# Side-chain preferences of an antibody Fv against peptidyl-prolyl cis-trans isomerase C

The target is peptidyl-prolyl cis-trans isomerase C.

Target sequence: MASKVRASHILVKTEAEAKAVLGNLRAGDDFATVAKKFSTCPSGKKGGDLGWFGKGMMVKEFEDAAFKAKVGEIVGPVKTKFGYHLIKVTETK

Starting Fv, numbered sequentially along each chain: VH: EVTLKESGPALVKPTQTLTLTCTFSGFSSDVFFTLVGWIRQPPGKALEWLANIYYDDRKDYNPSLKNRLTISKDTSKNQVVLTMTNMDPVDTATYYCARWEPFDGFVWGQGTMVTVSS VL: DIQMTQSPSSLSASVGDRVTITCLASEDVYENVAWYQQKPGKAPKLLIYAADVLKSGVPSRFSGSGSGTDYTLTISSLQPEDFATYYCQQYYKLPWTFGGGTKVEIK

Backbone model:
Amino acid sequence: MASKVRASHILVKTEAEAKAVLGNLRAGDDFATVAKKFSTCPSGKKGGDLGWFGKGMMVKEFEDAAFKAKVGEIVGPVKTKFGYHLIKVTETK
Amino acid sequence: EVTLKESGPALVKPTQTLTLTCTFSGFSSDVFFTLVGWIRQPPGKALEWLANIYYDDRKDYNPSLKNRLTISKDTSKNQVVLTMTNMDPVDTATYYCARWEPFDGFVWGQGTMVTVSS
Amino acid sequence: DIQMTQSPSSLSASVGDRVTITCLASEDVYENVAWYQQKPGKAPKLLIYAADVLKSGVPSRFSGSGSGTDYTLTISSLQPEDFATYYCQQYYKLPWTFGGGTKVEIK
């Protein structure tokens, strides 16, 4: 089991917005481009990249989804107290 | 927005046990914080990490102080408590609590100065 | 333990100057680097986390960069309120460790 993951995310306010953004991603839109356009998180300016993080650095729902995901997989919407996330794990170690 | 405030005694005698409390406002349960840590800074010296407590009650301690430190949380009071035994004058420092804010980094309390002397 | 070697230990600068502060980690910290500003009698204030992500509410004249073992904080145009001591921190591996600080003083 990985001890650290590197992930990108897109954070939006509503489930409807998250589903619409997921539609864009499923249609082949670039994750980083979509993050810059729609994400409400500061990481959106960097294409959604959160860098590397370990267990305990994110809220439980986000952590569970990120550490369970396959590299390259887009998962979500994931609901947290911050809103709705689309998550892409880019590396594990 | 979460704010943090440290509280505890300003003066402790050598060999006594220090108990510090970090009180949070702006959230209502431990499912909404990821980790809280304690860091100290002796006057004019470097910052030193002491301990972490996580949302799932895991705990990590600085190995150099492991047998002296206990960290716990009380979610009903929105508090994290640090206990440090066998205080010595070299432990004189400002003690800070800090919380990792997911997606926006660390937020620190104002700090509380603890002097250890006879 | 991962050592964070911060340089310079102090510098003198004028308002409007570009200021660069560096931290060298003793091993790769995978961009798990934070930068703090601390004024006398105050708590450290986070400026940058994840090596290059600006904390919300921090002025855009602050920026971070680096990877691997080499990390840099830059202030593009120094302001009067920026005279303070600056610290780097790695949070990749426990124990979390801090640089020794850089005191930025008015020339």

All structures and binding effects described here are predicted by computation rather than measured in the laboratory.

## 1. Heavy-chain positions 54 and 103

With heavy-chain Y to F at position 54 and F to M at position 103, predicted binding is reduced. In the starting design, Y54 rests on target G56, while F103 sits among target H9, C41, L50, M58, F62, F82 and H85. Flexible methionine may fill this largely hydrophobic pocket less well, but the mutant cannot be placed reliably, and either mutation could be responsible.

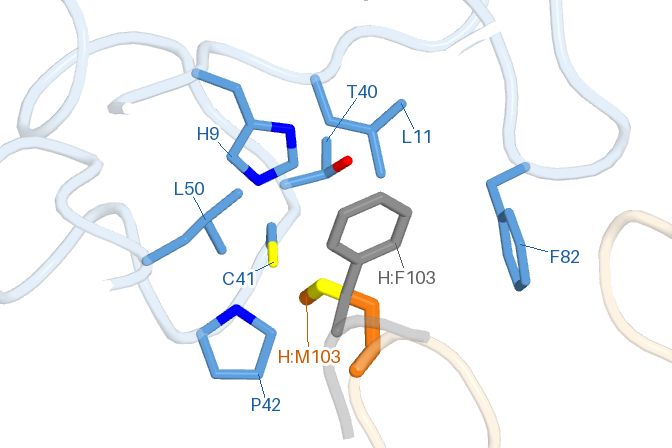
Heavy-chain F to M at position 103 near target H9, L50 and F82, with the old side chain gray, the new one orange and target residues blue. Here and below, any dashes link polar atoms that lie close in one sampled model; some don't hold up in repeat predictions, and the text doesn't count them.

## 2. Heavy-chain positions 34 and 103, light-chain position 92

Combining heavy-chain T to D at position 34 and F to Y at position 103 with light-chain Y to F at position 92 is predicted to be severely damaging. T34 originally touches target M57 and M58, and Y92 hydrogen-bonds to target K93. The new geometry is uncertain, but a charge beside methionines, a hydroxyl in the pocket and a lost hydrogen bond could each contribute.

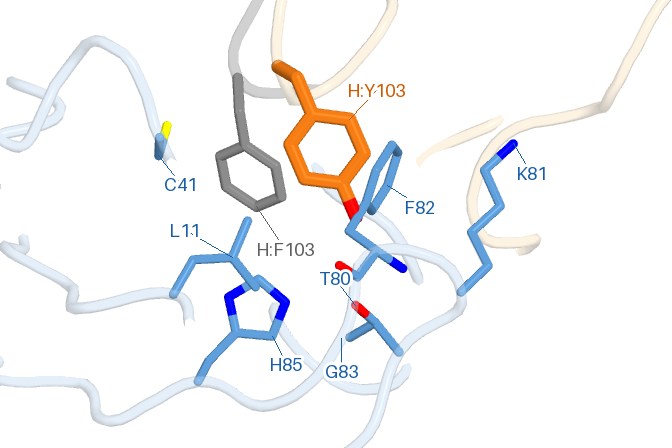
Heavy-chain F to Y at position 103, with target C41, F82 and H85.

## 3. Light-chain position 91

Light-chain Y to A at position 91 sharply reduces predicted binding. The tyrosine lies against target M57, and alanine is probably too short to cover that nonpolar side chain.

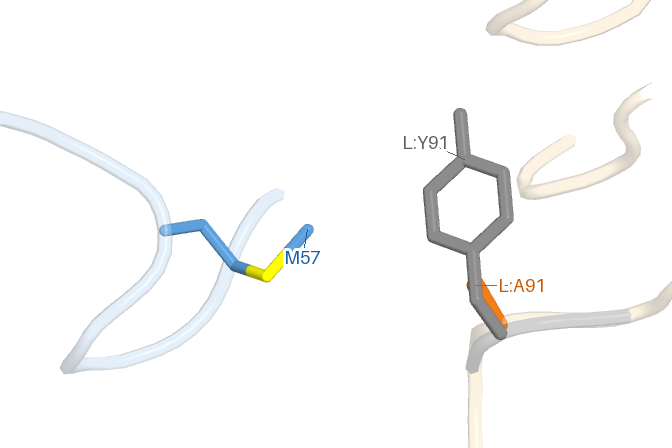
Light-chain Y to A at position 91, beside target M57.

## 4. Heavy-chain positions 100 and 104, light-chain position 92

This mutant carries heavy-chain W to R at position 100 and D to E at position 104, plus light-chain Y to F at position 92; predicted binding is greatly reduced. W100 normally touches target M57 and hydrogen-bonds to its backbone, whereas D104 has no steady partner. Replacing the indole with a charge is plausibly costly, although Y92 again loses its hydroxyl and the effects cannot be separated.

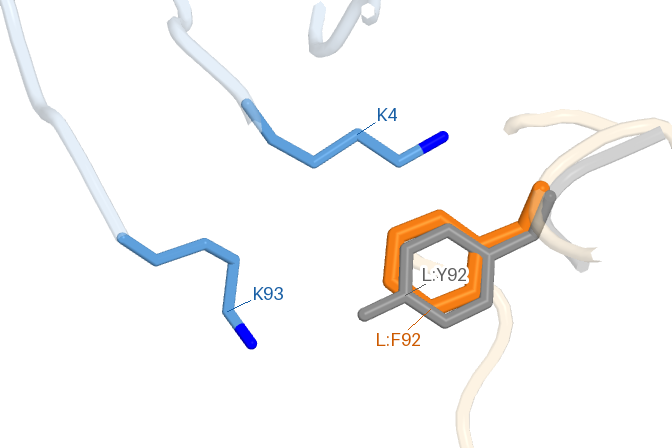
Light-chain Y to F at position 92, with target K4 and K93.

## 5. Heavy-chain position 103, light-chain positions 30 and 32

Heavy-chain F to I at position 103, together with light-chain Y to T at position 30 and N to D at position 32, is predicted to be damaging. Y30 ordinarily contacts target W52 and K93, and N32 hydrogen-bonds to the W52 backbone. No dependable arrangement emerges, but exchanging two rings for smaller, branched side chains may sacrifice contact surface.

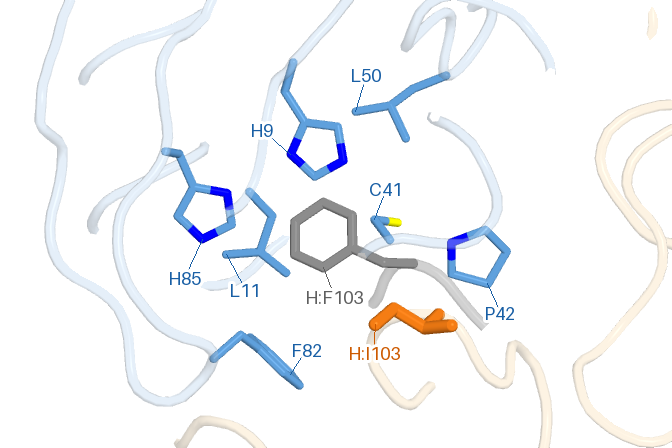
Heavy-chain F to I at position 103, among target H9, L50, F82 and H85.

## 6. Light-chain position 30

After light-chain Y to Q at position 30, predicted binding is strongly reduced. Glutamine can form hydrogen bonds, but probably cannot replace the broad ring that meets target W52 and K93.

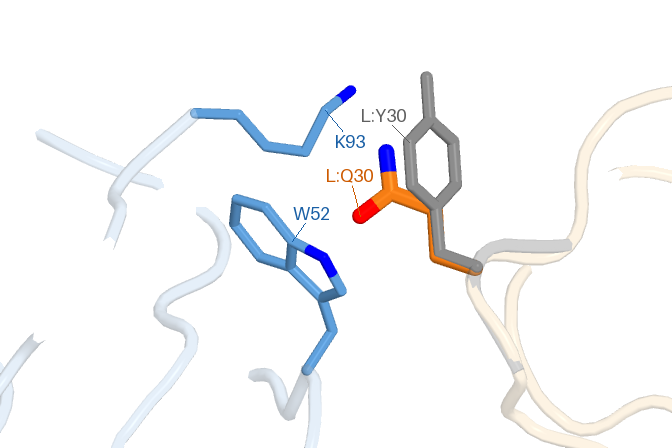
Light-chain Y to Q at position 30, with target W52 and K93.

## 7. Light-chain position 32

On its own, light-chain N to D at position 32 is predicted to be highly damaging. Aspartate matches asparagine in shape but lacks its hydrogen-bond donor, which the target W52 backbone may require. The contacts do not explain why mutant 5, which includes this mutation, suffers less.

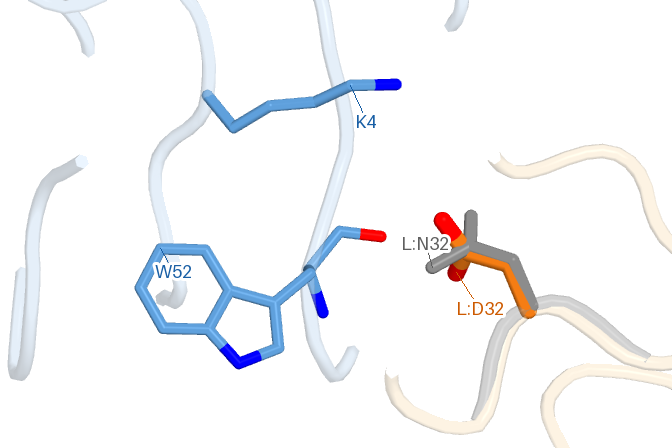
Light-chain N to D at position 32, near target K4 and W52.

## 8. Light-chain position 92

Light-chain Y to Q at position 92 leaves predicted binding much reduced. Y92 lies along target K4, bonds to it through the antibody backbone, and also hydrogen-bonds to target K93. Glutamine could in principle keep a backbone bond, so the tyrosine side chain appears to matter.

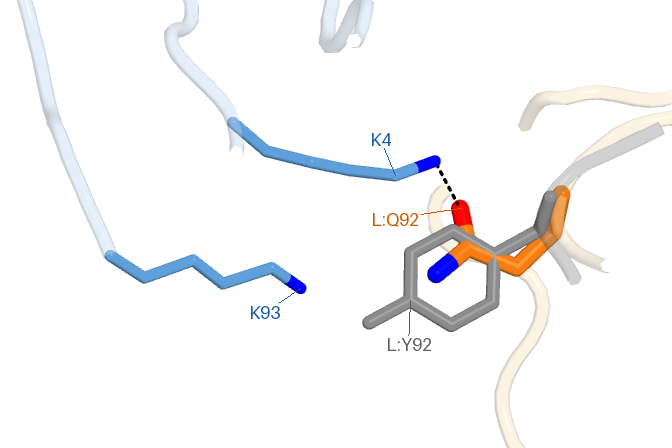
Light-chain Y to Q at position 92, with target K4 and K93.

## 9. Heavy-chain positions 55 and 104

With heavy-chain Y to F at position 55 and D to Y at position 104, predicted binding is improved. F55 still touches target K60 but gives up G56 and the hydrogen bond to E63. Y104 reaches target P42 and F82, where aspartate has no lasting contact, and this added nonpolar packing probably outweighs the loss. The pair is carried forward as the best design so far.

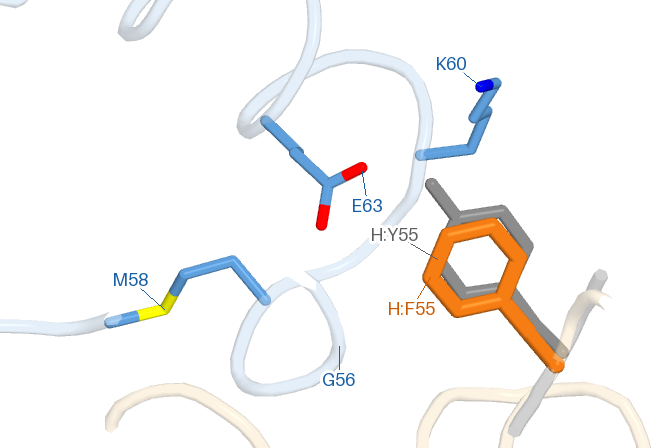
Heavy-chain Y to F at position 55, near target G56, K60 and E63.

## 10. Heavy-chain position 103

Heavy-chain F to S at position 103 is predicted to be very damaging. Small, polar serine presumably leaves a cavity among target H9, L50, M58, F62, F82 and H85. This single mutation isolates the importance of the phenylalanine.

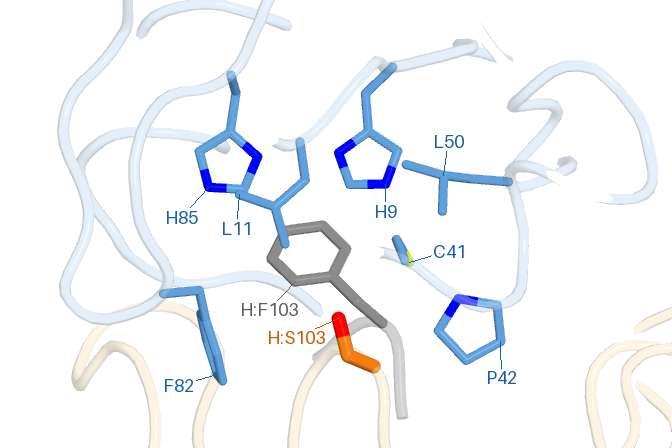
Heavy-chain F to S at position 103, with target H9, L50, F82 and H85.

## 11. Heavy-chain positions 34 and 101

Pairing heavy-chain T to N at position 34 with E to V at position 101 is predicted to be advantageous. Where threonine simply touches target M58, asparagine hydrogen-bonds to its backbone and contacts V59. Valine settles against target F82, which glutamate only grazes. Either change could explain the gain, and both join the best design so far.

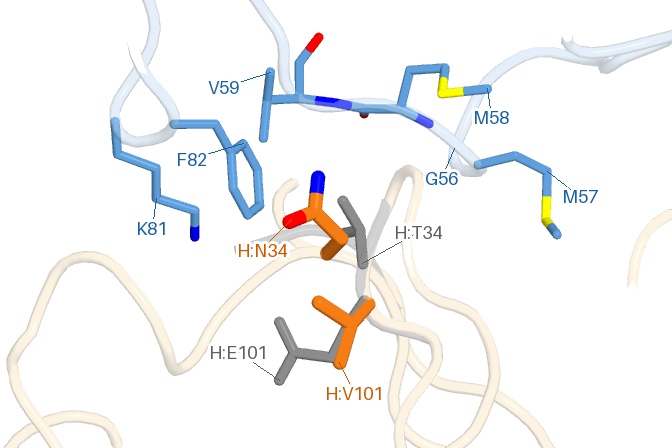
Heavy-chain T to N at position 34 and E to V at position 101, with target M58, V59 and F82.

## 12. Heavy-chain positions 35 and 102

When heavy-chain L to T at position 35 accompanies P to M at position 102, predicted binding is greatly reduced. L35 only brushes target G56 and M57, while P102 fits against target M58 and F82. Proline may also stiffen the loop that presents heavy-chain F103, though its contribution is not isolated.

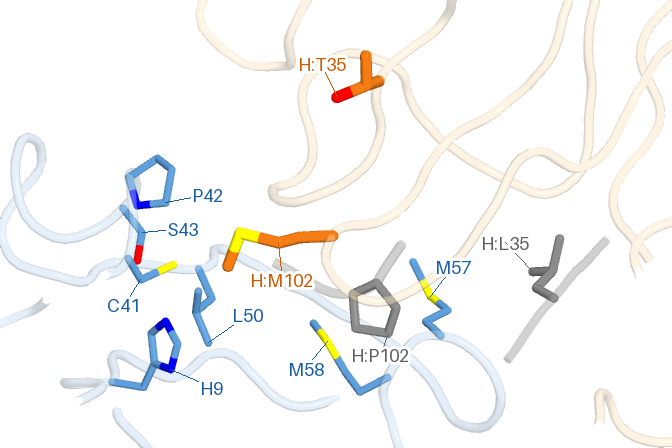
Heavy-chain P to M at position 102 and L to T at position 35, near target L50, M57 and M58.

## 13. Heavy-chain positions 31, 34 and 54

Heavy-chain V to I at position 31, N to T at position 34 and Y to L at position 54 together reduce predicted binding severely. V31 scarcely reaches target K81. Losing the N34 bond to the target M58 backbone, or the Y54 ring over target G56, seems a likelier cause, but the new contacts are unresolved.

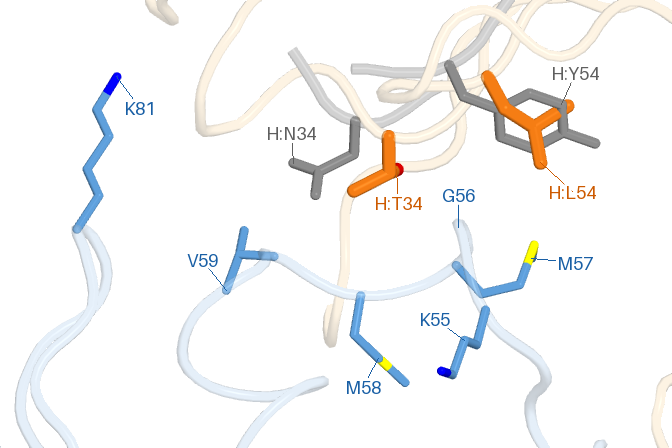
Heavy-chain N to T at position 34 and Y to L at position 54, with target G56, M58 and V59.

## 14. Light-chain position 93

Light-chain K to D at position 93 is predicted to be tolerated, with binding essentially unchanged. The lysine has no stable partner, whereas aspartate forms a salt bridge with target K4. Elsewhere, light-chain W96 gains contact with target M57 and light-chain V53 loses target P42. The bridge may only repay the cost of stripping water from its charges. The mutation is not kept.

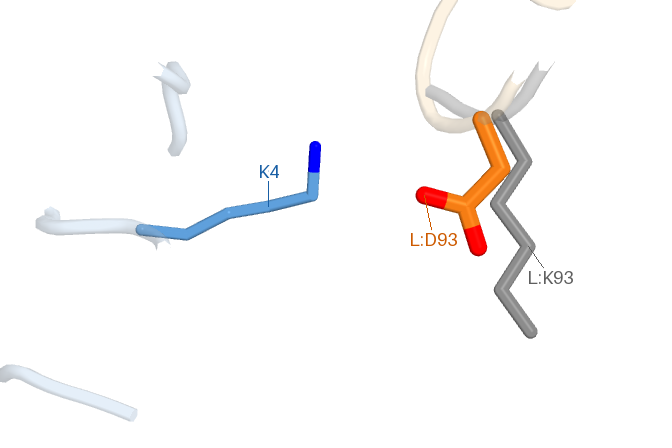
Light-chain K to D at position 93, beside target K4.

## 15. Heavy-chain positions 55 and 102

Heavy-chain F to M at position 55 with P to Y at position 102 is predicted to be strongly damaging. The mutant removes both the ring against target K60 and the proline against target M58 and F82. Its placement is uncertain, but as in mutant 12, a larger, less constrained residue at 102 may distort the loop.

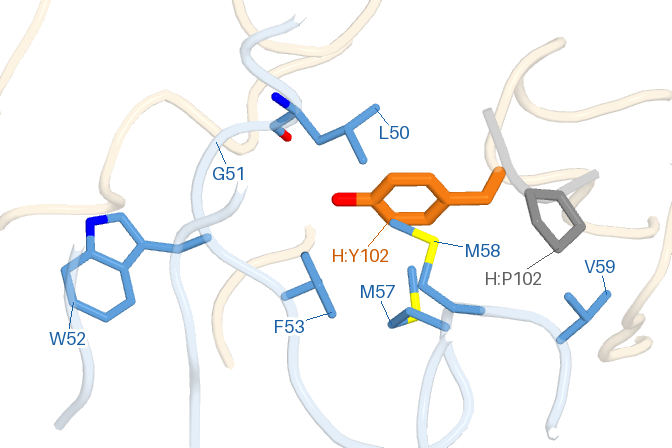
Heavy-chain P to Y at position 102, near target W52, M57 and M58.

## 16. Heavy-chain positions 29, 33 and 55

For heavy-chain S to D at position 29, F to S at position 33 and F to Y at position 55, predicted binding is improved. Position 29 makes no steady contact before or after. S33 hydrogen-bonds to target K81, unlike the unengaged phenylalanine, and Y55 recovers its bond to target E63.

Heavy-chain N34 also bonds to K81, heavy-chain F103 regains target C41 and light-chain D52 meets target K46, while light-chain V53 leaves target P42. The added hydrogen bonds plausibly drive the gain, and all three mutations enter the best design so far.

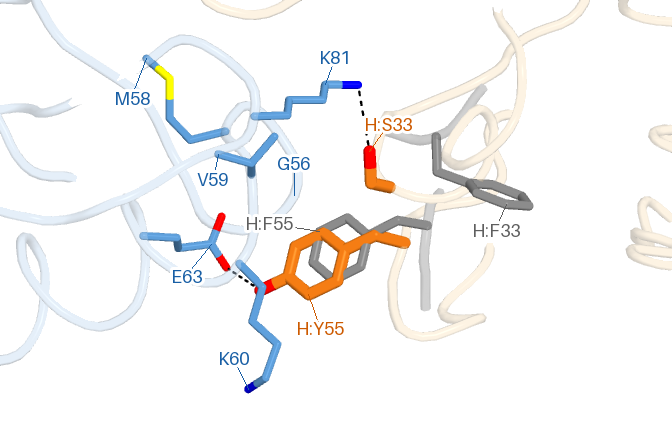
Heavy-chain F to Y at position 55 and F to S at position 33, with target K60, E63 and K81.

## 17. Heavy-chain position 101

Heavy-chain V to E at position 101 is predicted to be advantageous and is retained. Glutamate gives up valine's contact with target F82 and finds no steady replacement, while heavy-chain D29 takes over from D30 against target K81. These contacts do not clearly explain the gain, but the result suggests that N34 is the useful change in mutant 11.

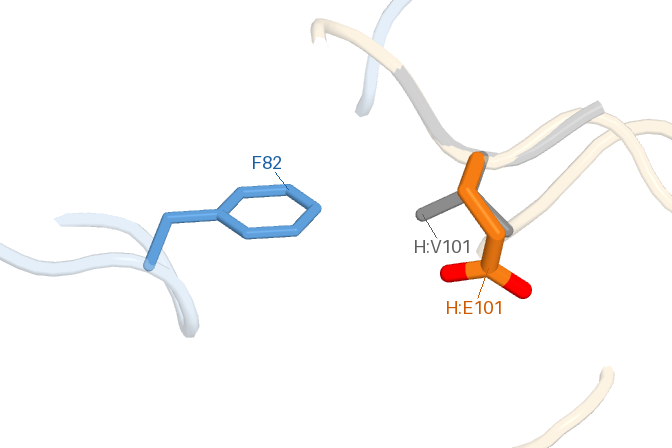
Heavy-chain V to E at position 101, beside target F82.

## The final design and what the target favors

Mutant 17 is the best overall, with predicted binding greatly improved over the start. It differs by heavy-chain D29, S33, N34 and Y104.

Final sequence: VH: EVTLKESGPALVKPTQTLTLTCTFSGFSDDVFSNLVGWIRQPPGKALEWLANIYYDDRKDYNPSLKNRLTISKDTSKNQVVLTMTNMDPVDTATYYCARWEPFYGFVWGQGTMVTVSS VL: DIQMTQSPSSLSASVGDRVTITCLASEDVYENVAWYQQKPGKAPKLLIYAADVLKSGVPSRFSGSGSGTDYTLTISSLQPEDFATYYCQQYYKLPWTFGGGTKVEIK

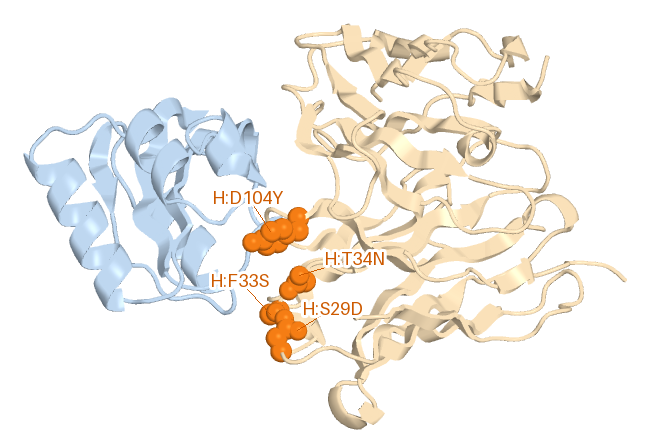
The final complex, with the target pale blue, the binder pale orange and side chains that differ from the start as orange spheres.

The predictions favor an aromatic core: heavy-chain F103 in the pocket, heavy-chain Y104 against target P42 and F82, and heavy-chain W100 and light-chain Y91 on target M57. Near target K4, W52 and K93, they favor light-chain tyrosines at 30 and 92 and a neutral amide at 32.

The preferred heavy chain also surrounds target K81 with a salt bridge from D29 and hydrogen bonds from S33 and N34, offers the Y55 hydroxyl to target E63, and keeps Y54 and a compact P102. Support for these choices, as for W100 and Y104, comes only from combined mutations.

The predictions argue against shrinking the contacting aromatics, placing an acid at light-chain 32 and, less certainly, replacing heavy-chain P102. An extra contact, such as a salt bridge to target K4, does not by itself ensure better predicted binding.